Scientist: The target is a putative protease (PDZ domain) from Campylobacter: MKFKILSLFLAFNSLAFGAPRPSVEDLQLCYDKNKISQFDYHGHTAIALTGNLAAVLQEDNKSLEKIDYIKHDPYLGLYLIKMPTTLIAPFMMDEKDMKTDMWVNVLEDNATQTGHIKSLAGNLGEFDELSYSADKKGLLLCDCCLMVGIAKGGEKFIGNRYLRHFIKYNDVYYGDIGAVFDGVNGDLAVKSVYPFGLVSGKMQAGDKILSVNEIVPKDLRELNEMVLFAPKGSVLRFEILRADKKQLINIELPKAQDYEKSEHEAVKIAIEKALNNKIQSDKNTTKTITKKQSPKPKILNEYDILQKDYGFRLDKAMFITAITPNSPAHLAGFEVGDLIMQVEKKSVKSAKELQNKLNNYRVNHILVERDNFQFFIRLKK

The starting design is a 67-residue minibinder: MKKYTKKQLELIVKTAAQIFENAENYYSDKKDILKKGGGDAGTKLKKLDEKYREDASILLNKLEKLM

Folding the sequences together gives this model.
């Protein structure tokens, strides 16, 4: 039976693979059916999602700061707006109906660009990807004229599953239990647990995830999404395997607060608890400050900027050649002769790359080599 | 009440201060990402959240071992 089914499937798919690319007329039909659902909103592309709600694409170097909106979701790059007029929203395709060989295109009059879906995002902050780089932003359609998502331009789009979640609330809310999962060798397991998160003391690294709310996740993306899209205040019931024993773990999500505010409060409480043992902060610093008049402005290269901002001078081989007294580098414990190798566990090979990476955070952990030993130095700007 | 040496107290205080500083640096970095914006803001926020949680985990584990 298995070989018969596979043989028939392979033969049929070989003949039907690369279903014919939609004609310009086919794409135009989908445009005509769906153009009513996309409109201009104060110079931005807007897509109707319900009869009164629309998503507005955030444009680079543009903002809706002076225009009322319900929320701004920075993870998606969307604003949610409520329109006073009735909107006509497109029908959203269910992700379970998506085919690997289906054709998609971005809403465009006389469109000629089309392609396929390359991949779906595994985590919040990532985007679904097209097999091609779209010239346009806006409503993404299948050749069946149903909505697949919102194209951001280029290869990235926002899938319908994120949009269904996006319209549920007036604030930015994503389920988060403080666990990182991985899918190594097909096993879904806890990789790490955030100590201030909801599963602290309940889950641990190595726990295998068997089900969530009696549903077995197919892969890591589905497991992540079972948490990410869980409703406010809902209970996630995890069945896990630890040391060959099954356990049930119940996690209740916050009901009404920004998840980041709840996490911040948890950190505050943990610090207060840790400080119950009469911890004192000693600060005995006397500094002589010499005010120097700046020379006239000049174009600073990356070496000059690093020295100005952090107080170390690099050569082309990434060795520190000078350290400014009382600078961030001096206070952090850098020394002349140190070889800078990594920032946040990522290799750096040039002063420009180092300067760029240091700008990502106020605190960076720098791997240096000194006297044939490698160690991390904590550098605070 | 547990008794600590002077050196142990100094490490506890330094580590606790770093936990507070880590949280403040996180929110400052987050505000900078939101202010700058751009098409990669969501990716940068995700990476910042991961870094913050890793740094906080290291510091809290260190504090628990000292106490």
């Amino acid at each position: 039976m298995k070989f018969k089914i596979l043989s028939l499937f392979l033969a049929f798919n070989s003949l039907a693979f690369g279903a014919p690319r939609p004609s310009v007329e086919d794409l135009q039909l989908c445009y005509d059916k769906n153009k009513i659902s996309q409109f201009d909103y104060h110079g931005h592309t807007a897509i109707a999602l319900t009869g009164n709600l629309a998503a507005v694409l955030q444009e680079d170097n543009k903002s809706l700061e002076k225009i009322d909106y319900i929320k701004h979701d920075p993870y998606l790059g969307l604003y949610l707006i409520k329109m006073p007029t009735t909107l006509i929203a497109p029908f959203m395709m269910d992700e379970k109906d998506m085919k690997t060989d289906m054709w998609v295109n971005v809403l465009e009059d006389n469109a000629t660009q089309t392609g396929h879906i390359k991949s779906l995002a595994g985590n919040l902050g990532e985007f679904d990807e097209l097999s091609y780089s779209a010239d346009k932003k806006g409503l993404l359609l299948c050749d069946c004229c149903l909505m697949v998502g919102i194209a951001k331009g280029g290869e990235k789009f926002i899938g319908n599953r994120y949009l269904r979640h996006f319209i549920k609330y007036n604030d930015v809310y994503y389920g988060d239990i403080g666990a990182v999962f991985d899918g190594v060798n097909g096993d879904l397991a806890v990789k790490s647990v955030y100590p201030f998160g909801l599963v602290s003391g309940k889950m641990q690294a190595g726990d295998k995830i068997l089900s969530v709310n009696e549903i077995v996740p197919k892969d890591l993306r589905e497991l992540n999404e079972m948490v990410l899209f869980a409703p406010k205040g809902s209970v996630l019931r995890f069945e896990i395997l630890r040391a060959d024993k099954k356990q049930l773990i119940n996690i209740e999500l916050p009901k009404a607060q920004d998840y980041e505010k709840s996490e911040h409060e948890a950190v505050k409480i943990a610090i207060e608890k840790a400080l119950n043992n009469k911890i004192q902060s000693d600060k005995n610093t006397t500094k002589t400050i010499t005010k120097k008049q700046s020379p006239k402005p000049k174009i600073l290269n990356e070496y000059d900027i690093l020295q100005k901002d952090y107080g170390f001078r690099l050569d082309k081989a990434m060795f520190i050649t000078a350290i400014t007294p009382n600078s961030p580098a001096h206070l952090a414990g850098f020394e002349v002769g140190d070889l800078i190798m990594q920032v946040e566990k990522k290799s750096v090979k040039s002063a420009k790359e180092l300067q760029n990476k240091l700008n990502n955070y106020r605190v960076n952990h720098i791997l240096v080599e000194r006297d044939n030993f490698q160690f991390f130095i904590r550098l605070k700007k | 009440m547990k008794k600590y040496t002077k050196k142990q107290l100094e490490l506890i205080v330094k580590t606790a201060a770093q936990i507070f500083e880590n949280a403040e640096n996180y929110y400052s970095d987050k505000k900078d990402i939101l202010k700058k914006g751009g098409g990669d803001a969501g990716t940068k926020l995700k990476k910042l959240d991961e870094k913050y949680r890793e740094d906080a985990s290291i510091l809290l584990n260190k504090l628990e071992k000292l106490m």

Where do they meet?

Colleague: The binder's two helices lie against a helical stretch of the target, around E260 to K278, and against target loops bearing P74, G125, D176 and Y194 to F196. All structures and outcomes here are computed predictions, untested by experiment.

Scientist: Tell me whether Y to F at position 27 leaves the binder binding better or worse than the start.

Colleague: Neither; predicted binding is about equal. Binder Y27 hydrogen-bonds to the backbone of target E260 and rests against H264. Phenylalanine loses that bond but lies against target E260, E263 and H264, so the hydroxyl seems dispensable here.

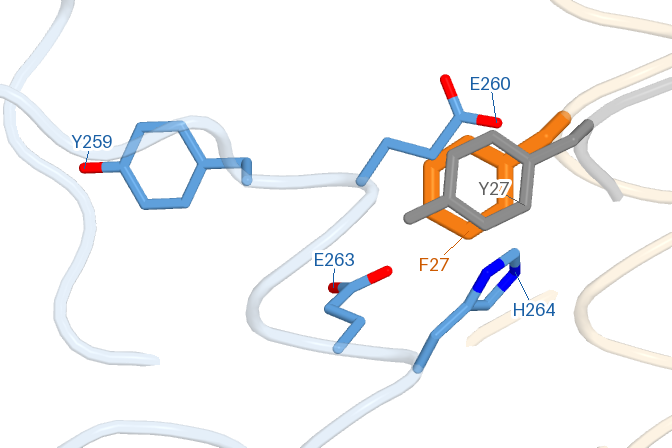
Y to F at position 27, with the old side chain gray, the new one orange, and target E260, E263 and H264 blue. Each close-up shows one of several predicted models, with close polar atoms joined by dashes; some don't hold up in repeat predictions, and the text doesn't count them.

Scientist: Does R to V at position 53 strengthen the binder's hold?

Colleague: No, predicted binding gets far weaker. Binder R53 forms salt bridges with target D176 and E263 and leans on Y194. With valine, the binder cannot be placed reliably, probably because a short, uncharged side chain cannot pair with those acids.

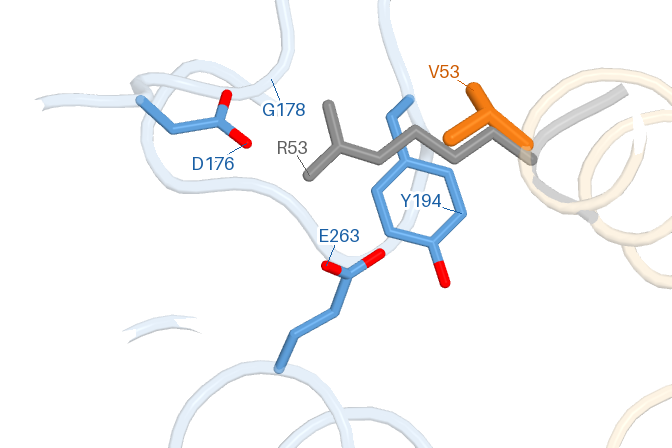
R to V at position 53, laid onto the earlier design's pose, near target D176, Y194 and E263.

Scientist: True or false: the mutant with L to H at position 60 binds less tightly than the start.

Colleague: False; it is predicted to bind more tightly and becomes the best design so far. Leucine contacts target P195 and F196, whereas histidine keeps P195. The binder shifts, bringing its F20 against target H264 and its K46 against target G125, so the gain may come from repositioning.

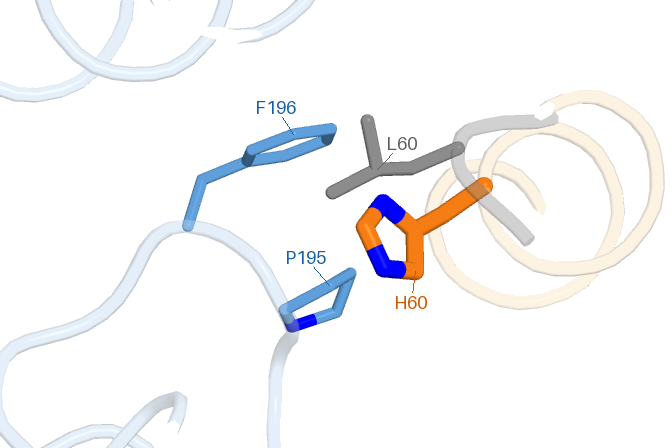
L to H at position 60, beside target P195 and F196.

Scientist: Should V to M at position 13 be considered a downgrade from that design?

Colleague: No, essentially a lateral move in the predictions, so valine stays. It has no consistent target contact, and methionine only grazes target I271 in a shifted pose, apparently too little to matter.

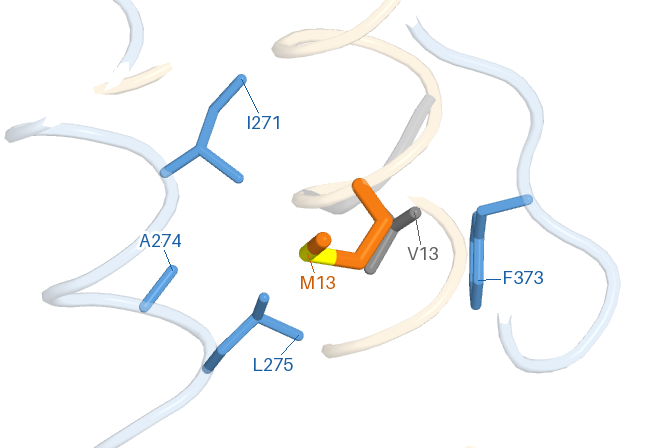
V to M at position 13, with the old binder laid onto the new pose, near target I271, A274 and L275.

Scientist: Tell me whether K to H at position 46, together with R to H at position 53, makes binding better or worse.

Colleague: Far worse, by prediction. Binder K46 has a salt bridge to target E126, and binder R53 to target D176; with the histidines, no dependable arrangement emerges. Histidine is shorter and mostly neutral, so lost charge pairing is plausible, though neither mutation can be blamed alone.

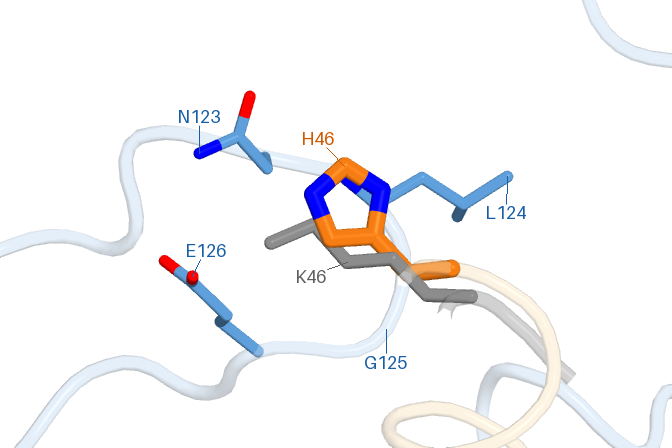
K to H at position 46, near target L124, G125 and E126.

Scientist: Does E to T at position 54 strengthen binding?

Colleague: No, modelled binding gets weaker. The glutamate just brushes target K345, while threonine has no lasting contact. The binder moves, and its G39 loses a backbone hydrogen bond to target D60. The cost may be indirect, as the local contacts explain little.

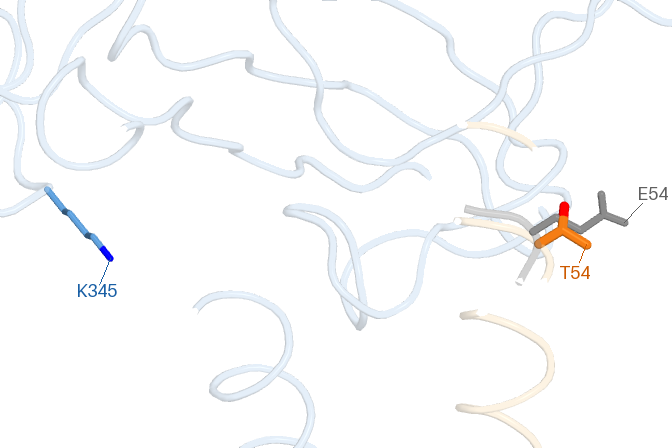
E to T at position 54, near target K345.

Scientist: True or false: combining E to D at position 21 with E to W at position 54 loosens binding.

Colleague: True, predicted binding is far weaker. Binder E21 has a salt bridge to target K380, and binder E54 sits near target K345. The mutant finds no convincing pose. Aspartate's shorter reach or tryptophan's bulk could be responsible, but their effects cannot be separated.

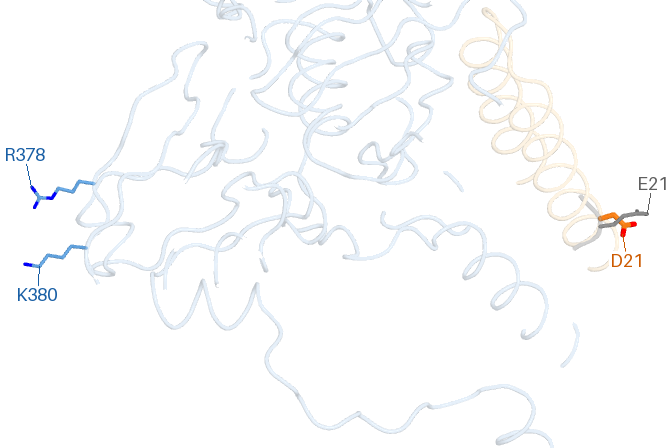
E to D at position 21, near target R378 and K380.

Scientist: I would like to know whether Y to H at position 27 is a downgrade.

Colleague: No, it is predicted to be about level, and tyrosine stays. Histidine still touches target E260 but hydrogen-bonds to E263 instead of the E260 backbone. Binder K46 trades its salt bridge with target E126 for contact with L124, suggesting that this bridge is not essential.

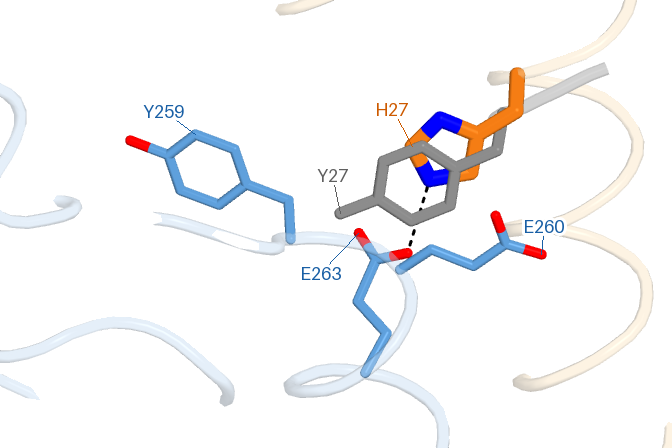
Y to H at position 27, beside target E260 and E263.

Scientist: Tell me whether L to F at position 45 leaves binding better or worse.

Colleague: Much worse, in the prediction. Leucine nestles against target P74 and Y75, and with phenylalanine the binder's placement becomes uncertain. Both are hydrophobic, so the larger, rigid ring probably fits this spot poorly.

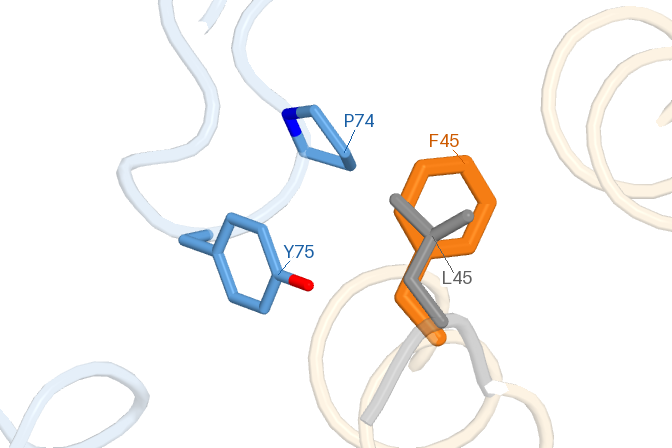
L to F at position 45, beside target P74 and Y75.

Scientist: Does A to Y at position 23 strengthen the hold on the target?

Colleague: Yes, predicted binding strengthens greatly, making this the best design so far. Alanine scarcely reaches target E263 and V267. Tyrosine presses against both and against H264, to which it also hydrogen-bonds, so it likely fills unused space along the target helix.

The binder also resettles. Its L9 meets target N277, its V13 meets target K278, and its Y27 switches its hydrogen bond to target E263, while its F20 leaves target H264 and V267.

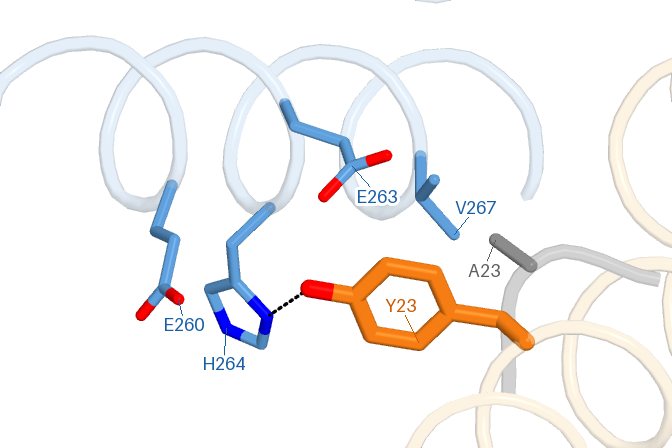
A to Y at position 23, beside target E263, H264 and V267.

Scientist: True or false: Y to Q at position 27 makes that design bind less tightly.

Colleague: True, it is expected to bind less tightly. Tyrosine touches and hydrogen-bonds to target E263, whereas glutamine makes no stable contact. The pose changes, and binder Y23 loses its hydrogen bond to target H264. Since phenylalanine and histidine are tolerated in earlier designs, a ring may be what counts.

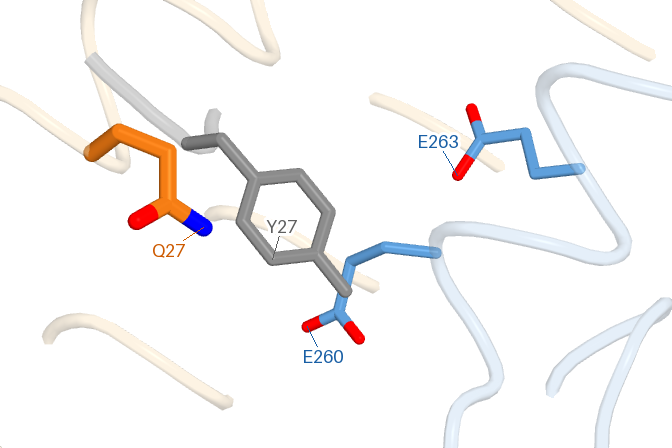
Y to Q at position 27, near target E260 and E263.

Scientist: Should G to T at position 38 count as a downgrade?

Colleague: No, the computed result is a sideways step, so glycine stays. Its backbone hydrogen bond to target Q58 gives way to a faint touch. Other changes may compensate: binder V13 reaches target L275, and binder Y23 swaps its bond to target H264 for bonds to the E260 and H264 backbones.

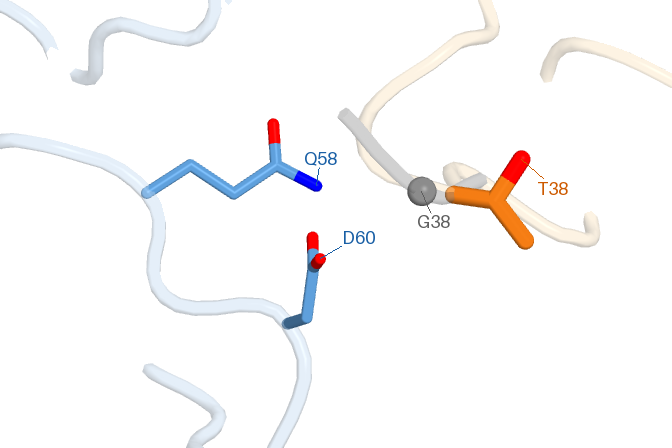
G to T at position 38, near target Q58 and D60.

Scientist: Tell me whether Y to H at position 52 makes binding better or worse.

Colleague: Worse, as modelled. Both side chains lie against target Y194 and hydrogen-bond to it, and the shifted binder even adds contact between its V13 and target L275. The contacts don't explain this loss.

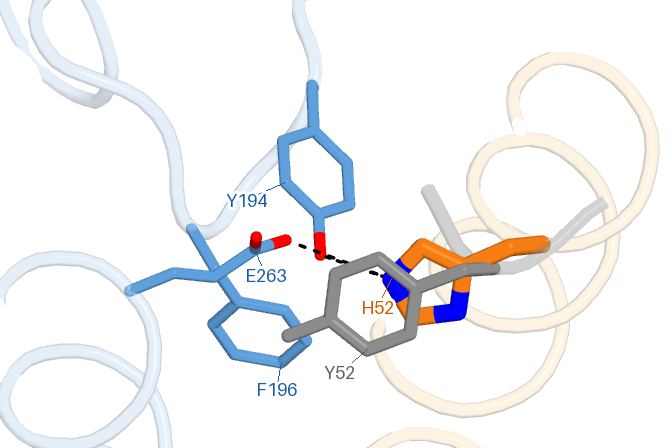
Y to H at position 52, near target Y194 and F196.

Scientist: Do F to G at position 20 and G to T at position 39 together strengthen binding?

Colleague: Yes, predicted binding strengthens, and both carry forward. Removing the ring at binder position 20 gives up most contact with target I271. At position 39, glycine's backbone hydrogen bond to target D60 is replaced by a threonine that both bonds to and rests on D60. The pose adjusts, and binder V13 gains target L275. A snugger loop may help, but neither mutation can take the credit alone.

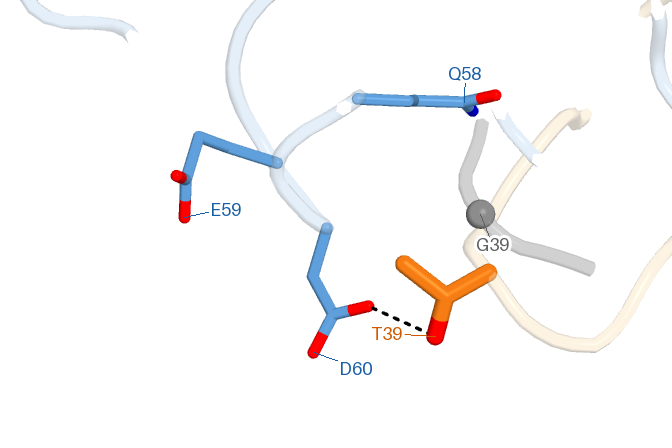
G to T at position 39, near target Q58, E59 and D60.

Scientist: True or false: V to Y at position 13 gives looser binding than the best design so far.

Colleague: False; predicted binding is roughly equal, and valine stays. It touches target L275 and K278, while tyrosine keeps only L275, so the extra bulk appears to add nothing.

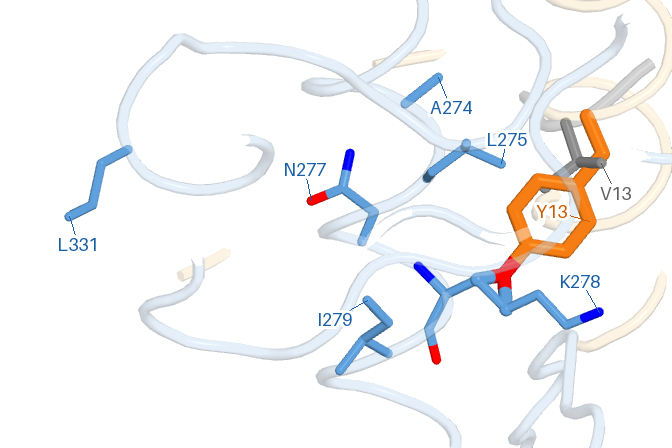
V to Y at position 13, near target L275 and K278.

Scientist: Which design is best overall?

Colleague: The one combining F to G at position 20, A to Y at position 23, G to T at position 39 and L to H at position 60. It is predicted to bind far better than the start, with a confidently modelled interface: MKKYTKKQLELIVKTAAQIGENYENYYSDKKDILKKGGTDAGTKLKKLDEKYREDASILHNKLEKLM

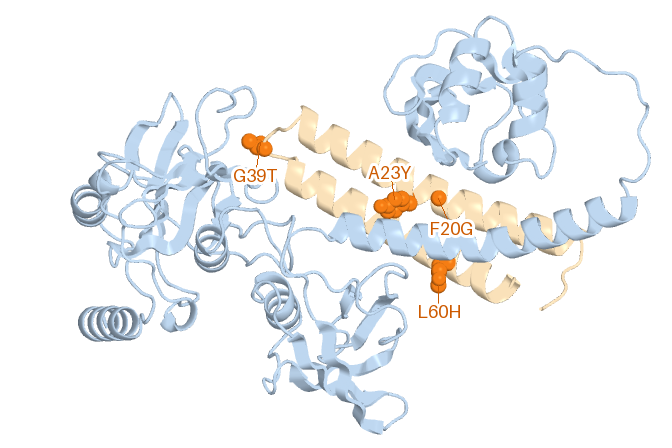
The final complex, with the target pale blue, the binder pale orange, and side chains that differ from the start as orange spheres.

Scientist: What does this target want from a binder?

Colleague: Along the target helix from E260 to V267, the predictions favor tyrosine at binder position 23 and a ring at 27. At the target loops, they favor a long, positive arginine at binder position 53 facing target D176, leucine at 45 against target P74 and Y75, tyrosine at 52 on target Y194, and histidine at 60 by target P195 and F196. Binder T39, beside target D60, is favored in combination with binder G20.

Larger side chains at binder positions 13 and 38 bring no predicted gain. The predictions argue against shortening and neutralizing 53, phenylalanine at 45, glutamine at 27, histidine at 52 and threonine in place of the glutamate at 54.